# Fitting a nanobody to the strands of YabP

The site on YabP, a sporulation protein from Shimazuella, poses a mixed chemical problem. Its strands and loops present greasy side chains beside charged groups and polar backbone, so a binder must cover the former without stranding the latter. All structures and binding effects described here are computed; none has been measured.

Target sequence: MVQDSNKHHELILTNRNELEVSGVTGIESFDSEEFLLSTEYGYLGIRGQELHLKNLDLEQGIVSIRGQFLDISYLDVNHPRSDKTKSVLGRLFR

Starting nanobody: QVQLQESGGGLVQAGGSLRLSCAASGRGVSSLVFGWFRQAPGKEREFVAAIPRDGSGTNYADSVKGRFTISRDNAKNTVYLQMNSLKPEDTAVYYCAAARNLLAMGNGGYWGQGTQVTVSS

Numbering runs sequentially along each chain, and residues belong to the binder unless marked as the target's. Each step mutates the baseline, the best design so far.

## Step 1

Problem: A99, in CDR3, has no lasting contact with the target. Would you expect A99G to destabilise the complex?

Solution: No, predicted stability stays about the same, and A99 is kept. The variant cannot be placed reliably, so its contacts are unknown.

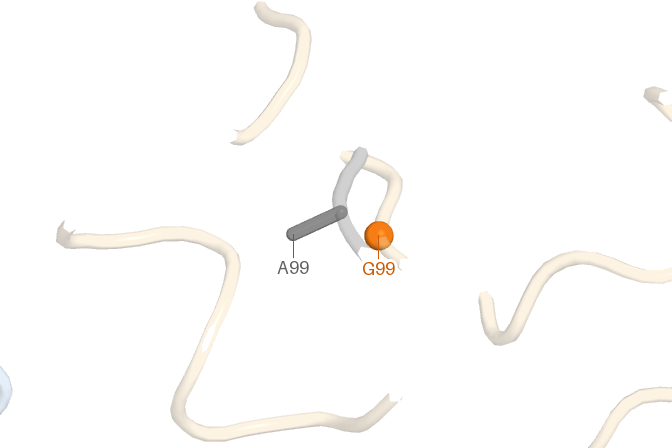
A99G, with no target residue near enough to draw; close-ups show old side chains in gray, new ones in orange and target residues in blue. These views use one predicted model apiece and draw its polar contacts as dashes; a bond that most other predictions lack is treated as absent in the text.

## Step 2

Problem: G57 in CDR2 grazes target F30 and D31, while L103 in CDR3 covers target V24, T25, G26, L56, L58 and G61. Does G57T+L103K improve complementarity?

Solution: No, predicted binding worsens, and no dependable pose emerges. Lysine's charge may suit this largely nonpolar patch poorly, though neither mutation is tested alone.

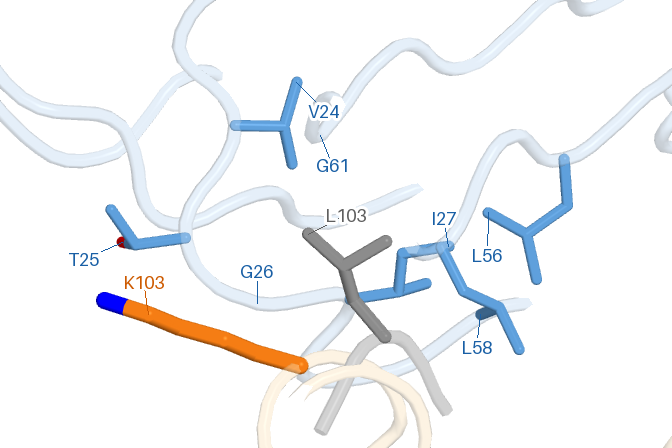
L103K overlaid on the earlier pose, with target V24, T25, G26, L56 and L58.

## Step 3

Problem: A50 in CDR2 rests against target F30. What happens to binding with A50M?

Solution: It is predicted to deteriorate. The new geometry is uncertain, but methionine may need more room than the ring leaves.

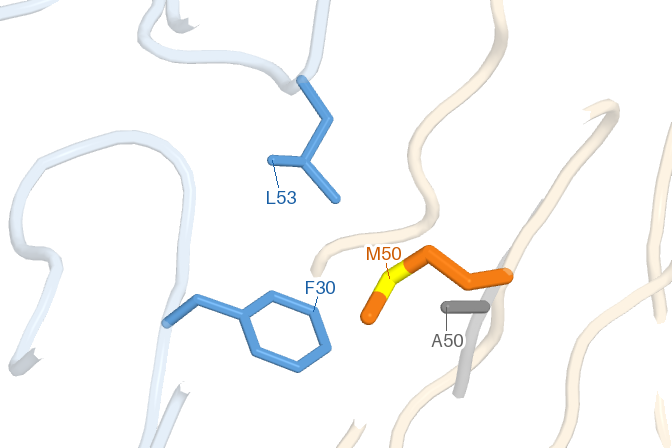
A50M with target F30 and L53.

## Step 4

Problem: N59 in CDR2 meets target F30, H52 and L53, hydrogen-bonding to the last one's backbone. L102 in CDR3 touches target I27 and L56, beside the patch under binder L103. Would N59F+L102F+L103T compromise the binder's hold?

Solution: Yes, the modelled hold loosens, with no trustworthy pose. Phenylalanine cannot make asparagine's side-chain hydrogen bonds and threonine offers less greasy surface than leucine, but the blame cannot be apportioned.

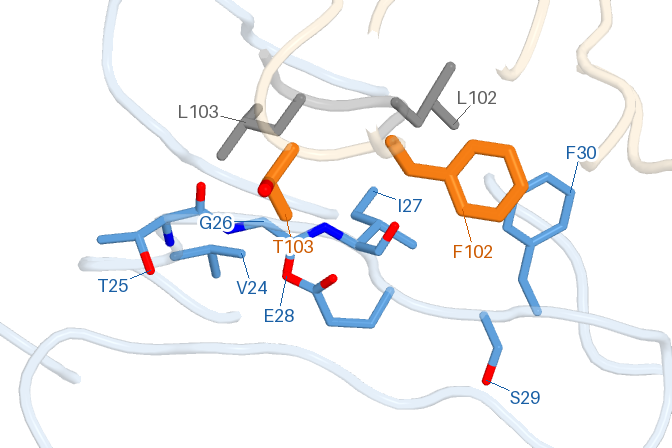
L102F+L103T overlaid on the earlier pose, with target residues V24 through F30.

## Step 5

Problem: In CDR2, P52 lies against target F30 and S56 has no steady partner. Is P52D+S56A neutral for binding?

Solution: No, it is predicted to be beneficial, and both mutations enter the baseline. D52 still meets target F30 and adds a salt bridge to target R94, while A56 remains unengaged. Nearby contacts shift, with N59 gaining a hydrogen bond to the target's L51 backbone. The new polar pairings may contribute.

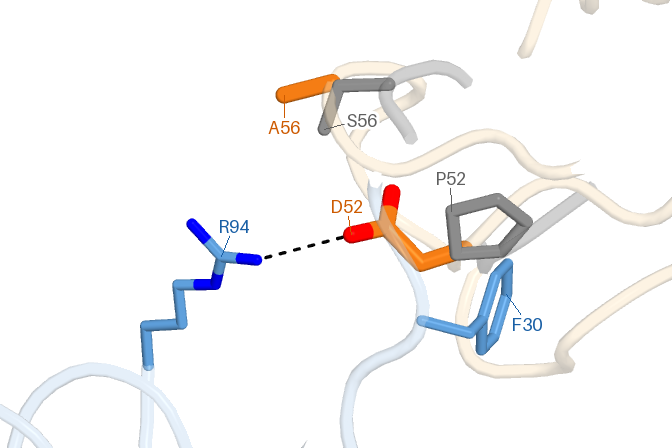
P52D+S56A with target F30 and R94.

## Step 6

Problem: N59 now hydrogen-bonds to the target backbone at F30, L51 and L53, and contacts target F30, F35 and H52. How would binding shift with N59S?

Solution: It is predicted to strengthen, and S59 is carried forward. Serine sits against target F30 and L53, keeping only the bond to L53. N101 gains a hydrogen bond to the target's I27 backbone, while D52 loses its salt bridge. The smaller residue perhaps lets the binder settle better along the strands.

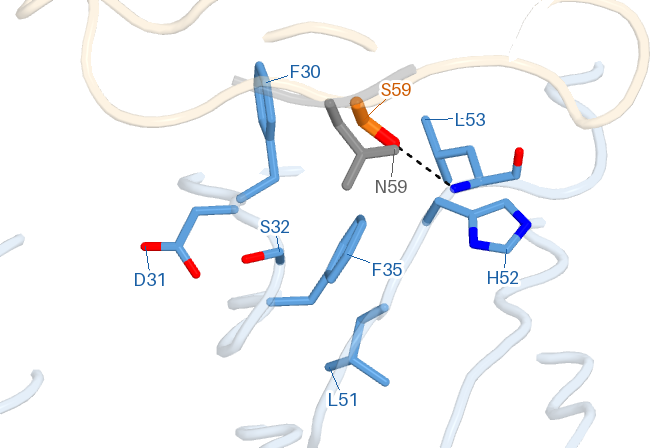
N59S with target F30, F35, L51, H52 and L53.

## Step 7

Problem: G106 in CDR3 only brushes target L58. Would you expect G106T to destabilise the complex?

Solution: Yes, the modelled complex is less stable. T106 presses against target L58, but framework W111 loses its contact there, suggesting that threonine displaces a better hydrophobic partner.

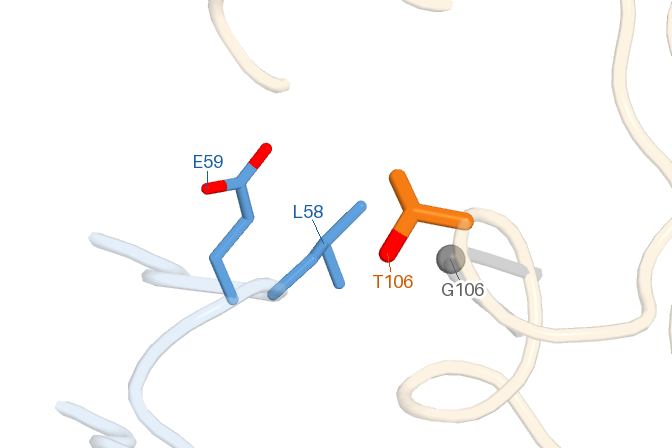
G106T with target L58 and E59.

## Step 8

Problem: D52 contacts target F30, and T58 skims target F30, D31 and S32. N101 in CDR3 lies on target G26 and I27, bonding to the latter's backbone. Does D52L+T58M+N101D improve complementarity?

Solution: No, computed binding worsens. L52 still meets target F30 and M58 grazes it, but V33 and A50 lose that ring. D101 preserves asparagine's contacts while bringing negative charge near target E28. Repulsion, lost packing or both could be responsible.

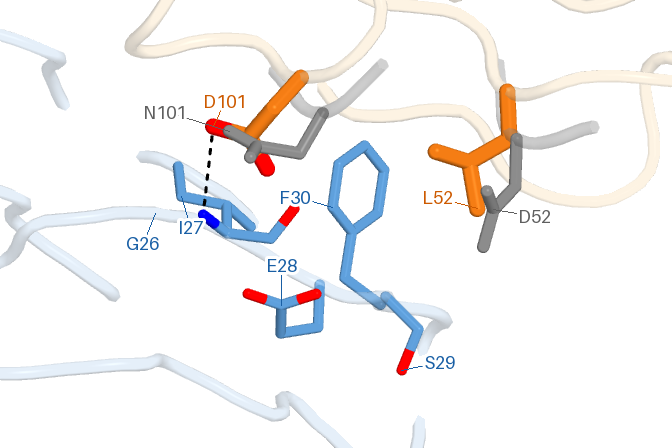
D52L+N101D with target G26, I27, E28 and F30.

## Step 9

Problem: L102 nestles among target I27, F30 and L56, sharing a backbone hydrogen bond with I27. What happens to binding with L102R?

Solution: It is predicted to deteriorate sharply. No reliable pose results, but burying a long, charged side chain among hydrophobic residues is a likely cause.

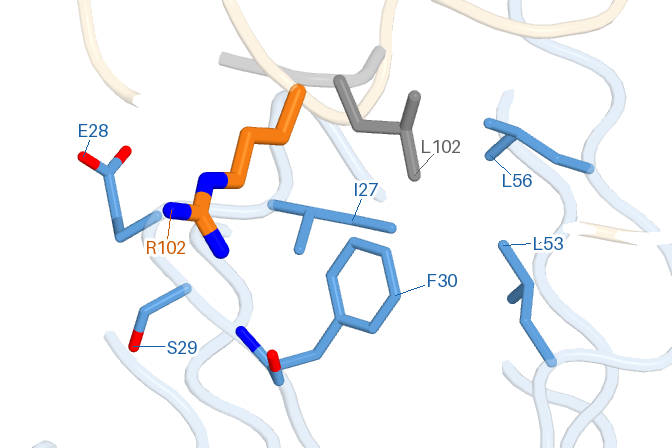
L102R with target I27, F30, L53 and L56.

## Step 10

Problem: I51 in CDR2 scarcely reaches target F30, while N101 contacts target G26 and bonds to the target's I27 backbone. Would I51L+N101M compromise the hold?

Solution: Yes, the predicted hold is far weaker, and the placement is uncertain. Methionine lacks asparagine's hydrogen-bonding amide, although I51L might also disturb CDR2.

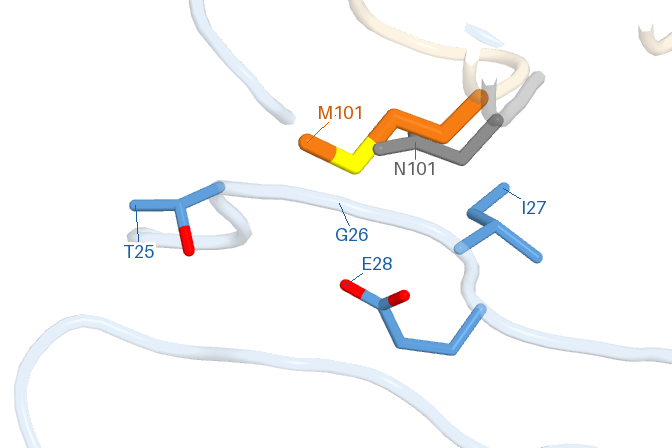
N101M with target T25, G26, I27 and E28.

## Step 11

Problem: R53 in CDR2 makes glancing contact with target E28. Is R53L neutral for binding?

Solution: Yes, it is predicted to be about neutral, and R53 stays. Leucine merely brushes target R91, so this position seems peripheral.

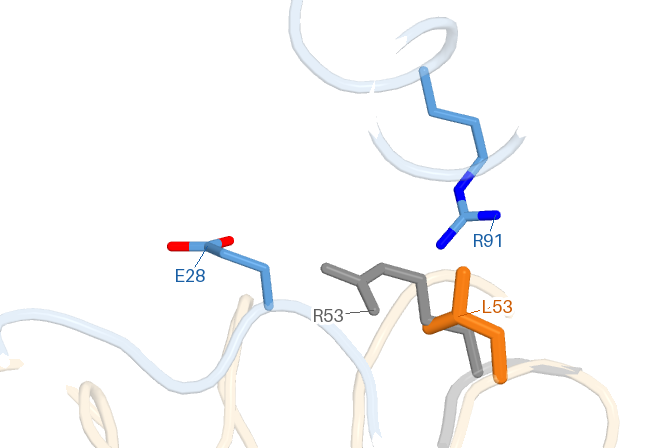
R53L with target E28 and R91.

## Step 12

Problem: S59 touches target F30 and L53 and bonds to the latter's backbone. How would binding shift with S59D?

Solution: It is expected to weaken. D59 keeps these contacts and adds target H52, so the contacts do not explain the loss. Partly burying a carboxylate may be costly.

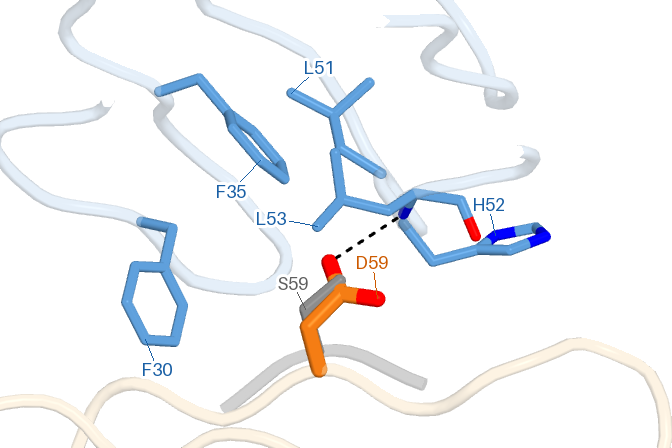
S59D with target F30, H52 and L53.

## Step 13

Problem: V33 in CDR1 meets target F30, G57 grazes target F30 and D31, and L103 covers target V24, T25, G26 and L58. Would you expect V33I+G57N+L103I to destabilise the complex?

Solution: Yes, computed stability falls. I33 keeps its partner, N57 engages both of its neighbours more closely, and I103 trades target L58 for L56. Crowding around target F30 or isoleucine's different branching could each matter.

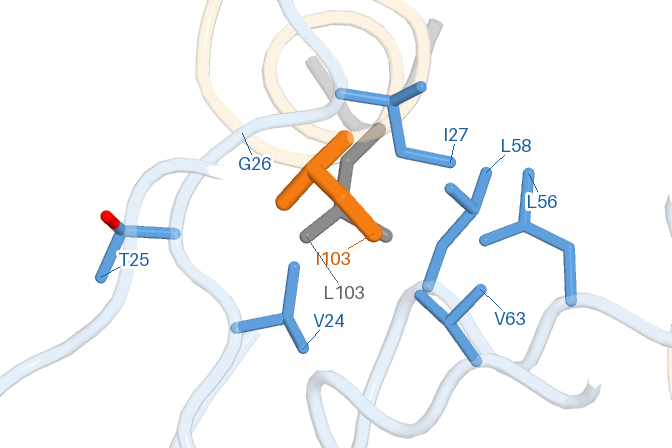
L103I with target V24, T25, G26, L56 and L58.

## Step 14

Problem: S59 sits against target F30 and L53, A99 has no steady partner, and L103 spans target V24, T25, G26 and L58. Does S59T+A99G+L103M improve complementarity?

Solution: Yes, predicted binding improves, and all three mutations join the baseline. T59 retains serine's contacts and hydrogen bond, while G99 stays unengaged. M103 keeps leucine's partners and also reaches target I27, L56 and G61. Flexible methionine plausibly follows this surface better, though its contribution is not isolated.

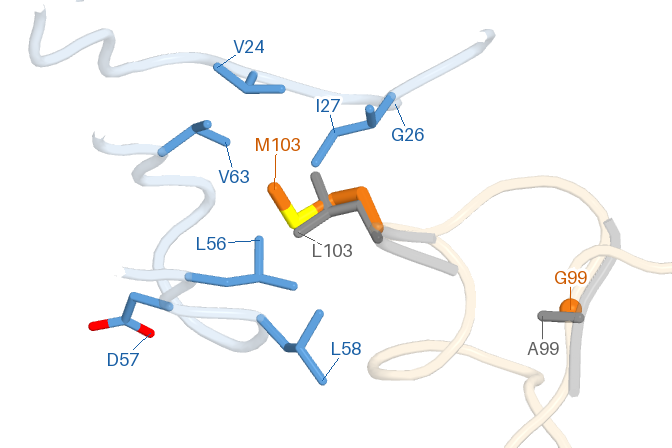
A99G+L103M with target V24, G26, I27, L56 and L58.

## Step 15

Problem: I51 and G106 lightly touch target F30 and L58, respectively. L102 lies among target I27, F30 and L56. What happens to binding with I51S+L102V+G106A?

Solution: Modelled binding deteriorates. S51 remains marginal and A106 leans on target L58. V102 loses target L56 and the backbone bond to target I27, while M103 loses target V24. Valine may be too short, though the other mutations could contribute.

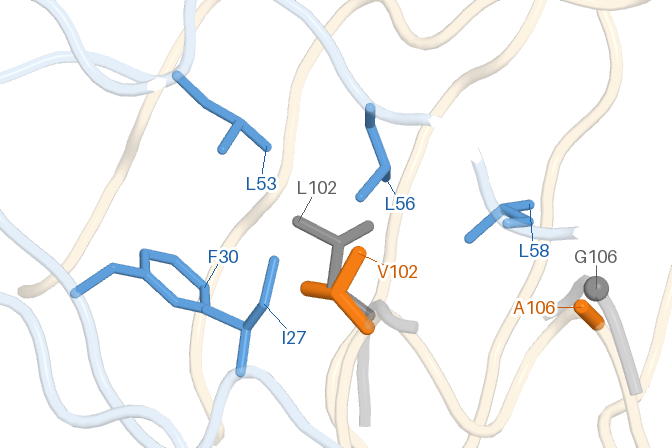
L102V+G106A with target I27, F30, L56 and L58.

## Step 16

Problem: A50 still rests against target F30. Would A50F compromise the hold?

Solution: Yes, the hold is predicted to suffer greatly, and no convincing pose is found. Together with A50M, this suggests a space too tight for large side chains, even hydrophobic ones.

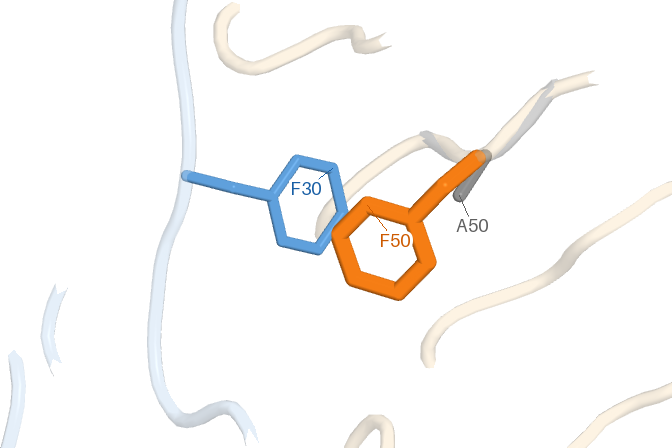
A50F overlaid on the earlier pose, with target F30.

## Step 17

Problem: D52 meets target F30, G57 skims target F30 and D31, and L102 contacts target I27, F30 and L56. Is D52S+G57V+L102S neutral for binding?

Solution: No, it is predicted to be strongly detrimental. The new contacts cannot be trusted, but losing leucine's hydrophobic bulk would fit the other results at position 102. The CDR2 mutations may add to the damage.

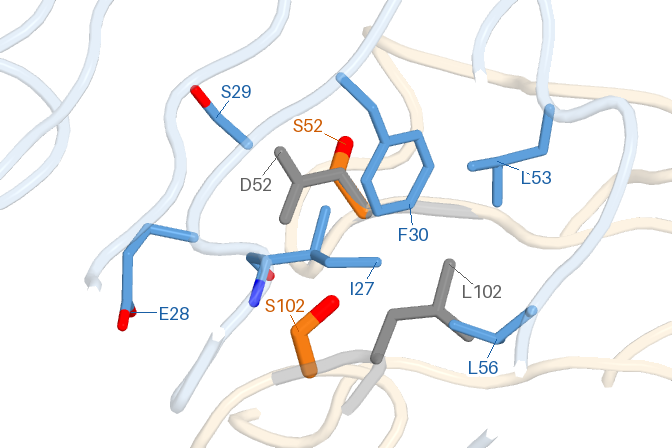
D52S+L102S overlaid on the earlier pose, with target I27, F30, L53 and L56.

## Step 18

Problem: N101 lies along target G26, I27 and E28, now hydrogen-bonding to E28. M103 covers target V24 through I27, plus L56, L58 and G61. How would binding shift with N101W+M103S?

Solution: It is predicted to weaken greatly, leaving the pose unresolved. Tryptophan may crowd the strand and serine may leave the nonpolar patch bare, but their effects cannot be separated.

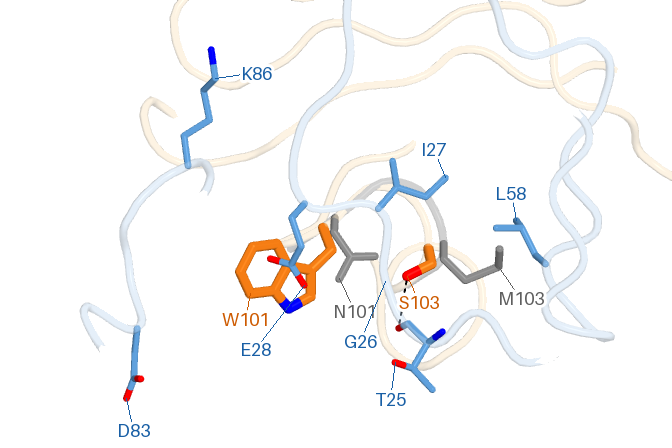
N101W+M103S with target T25, G26, I27, E28 and L58.

## The resulting design

The best design is the baseline from step 14, carrying P52D+S56A+N59T+A99G+L103M. Its predicted binding is far better than the starting nanobody's, with moderate confidence in the modelled interface.

Final sequence: QVQLQESGGGLVQAGGSLRLSCAASGRGVSSLVFGWFRQAPGKEREFVAAIDRDGAGTTYADSVKGRFTISRDNAKNTVYLQMNSLKPEDTAVYYCAAGRNLMAMGNGGYWGQGTQVTVSS

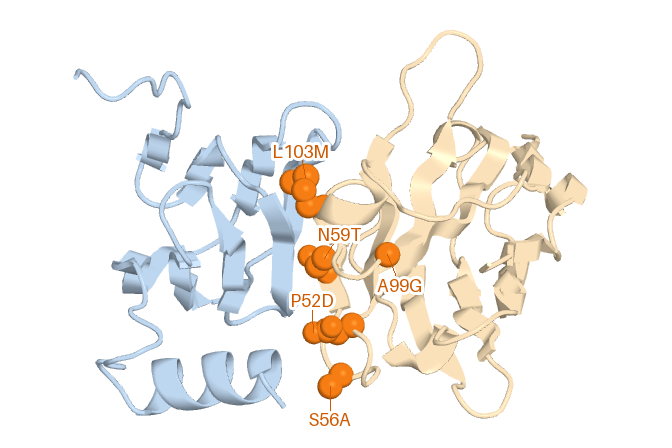
The final complex, with the target pale blue, the binder pale orange and side chains that differ from the start as orange spheres.

## What this target wants

In CDR3, the predictions favor leucine at 102, set among target I27, F30 and L56, and a long nonpolar residue such as methionine at 103. Beside them they favor a neutral hydrogen-bonding asparagine at 101, although 101 and 103 are only ever mutated alongside other positions.

Around target F30, the favored design uses V33, a small A50, D52, and serine or threonine at 59 to bond with the target's L53 backbone. The framework, never mutated here, completes the modelled interface: F37, F47 and W111 cover target leucines, D62 and K65 hydrogen-bond to target H52, and D62 pairs with target R66.

The predictions argue most directly against bulk at 50, aspartate at 59, arginine at 102 and threonine at 106. Combined mutations also caution against shrinking 102, making 103 polar or charged, and placing an acid or a large hydrophobic side chain at 101.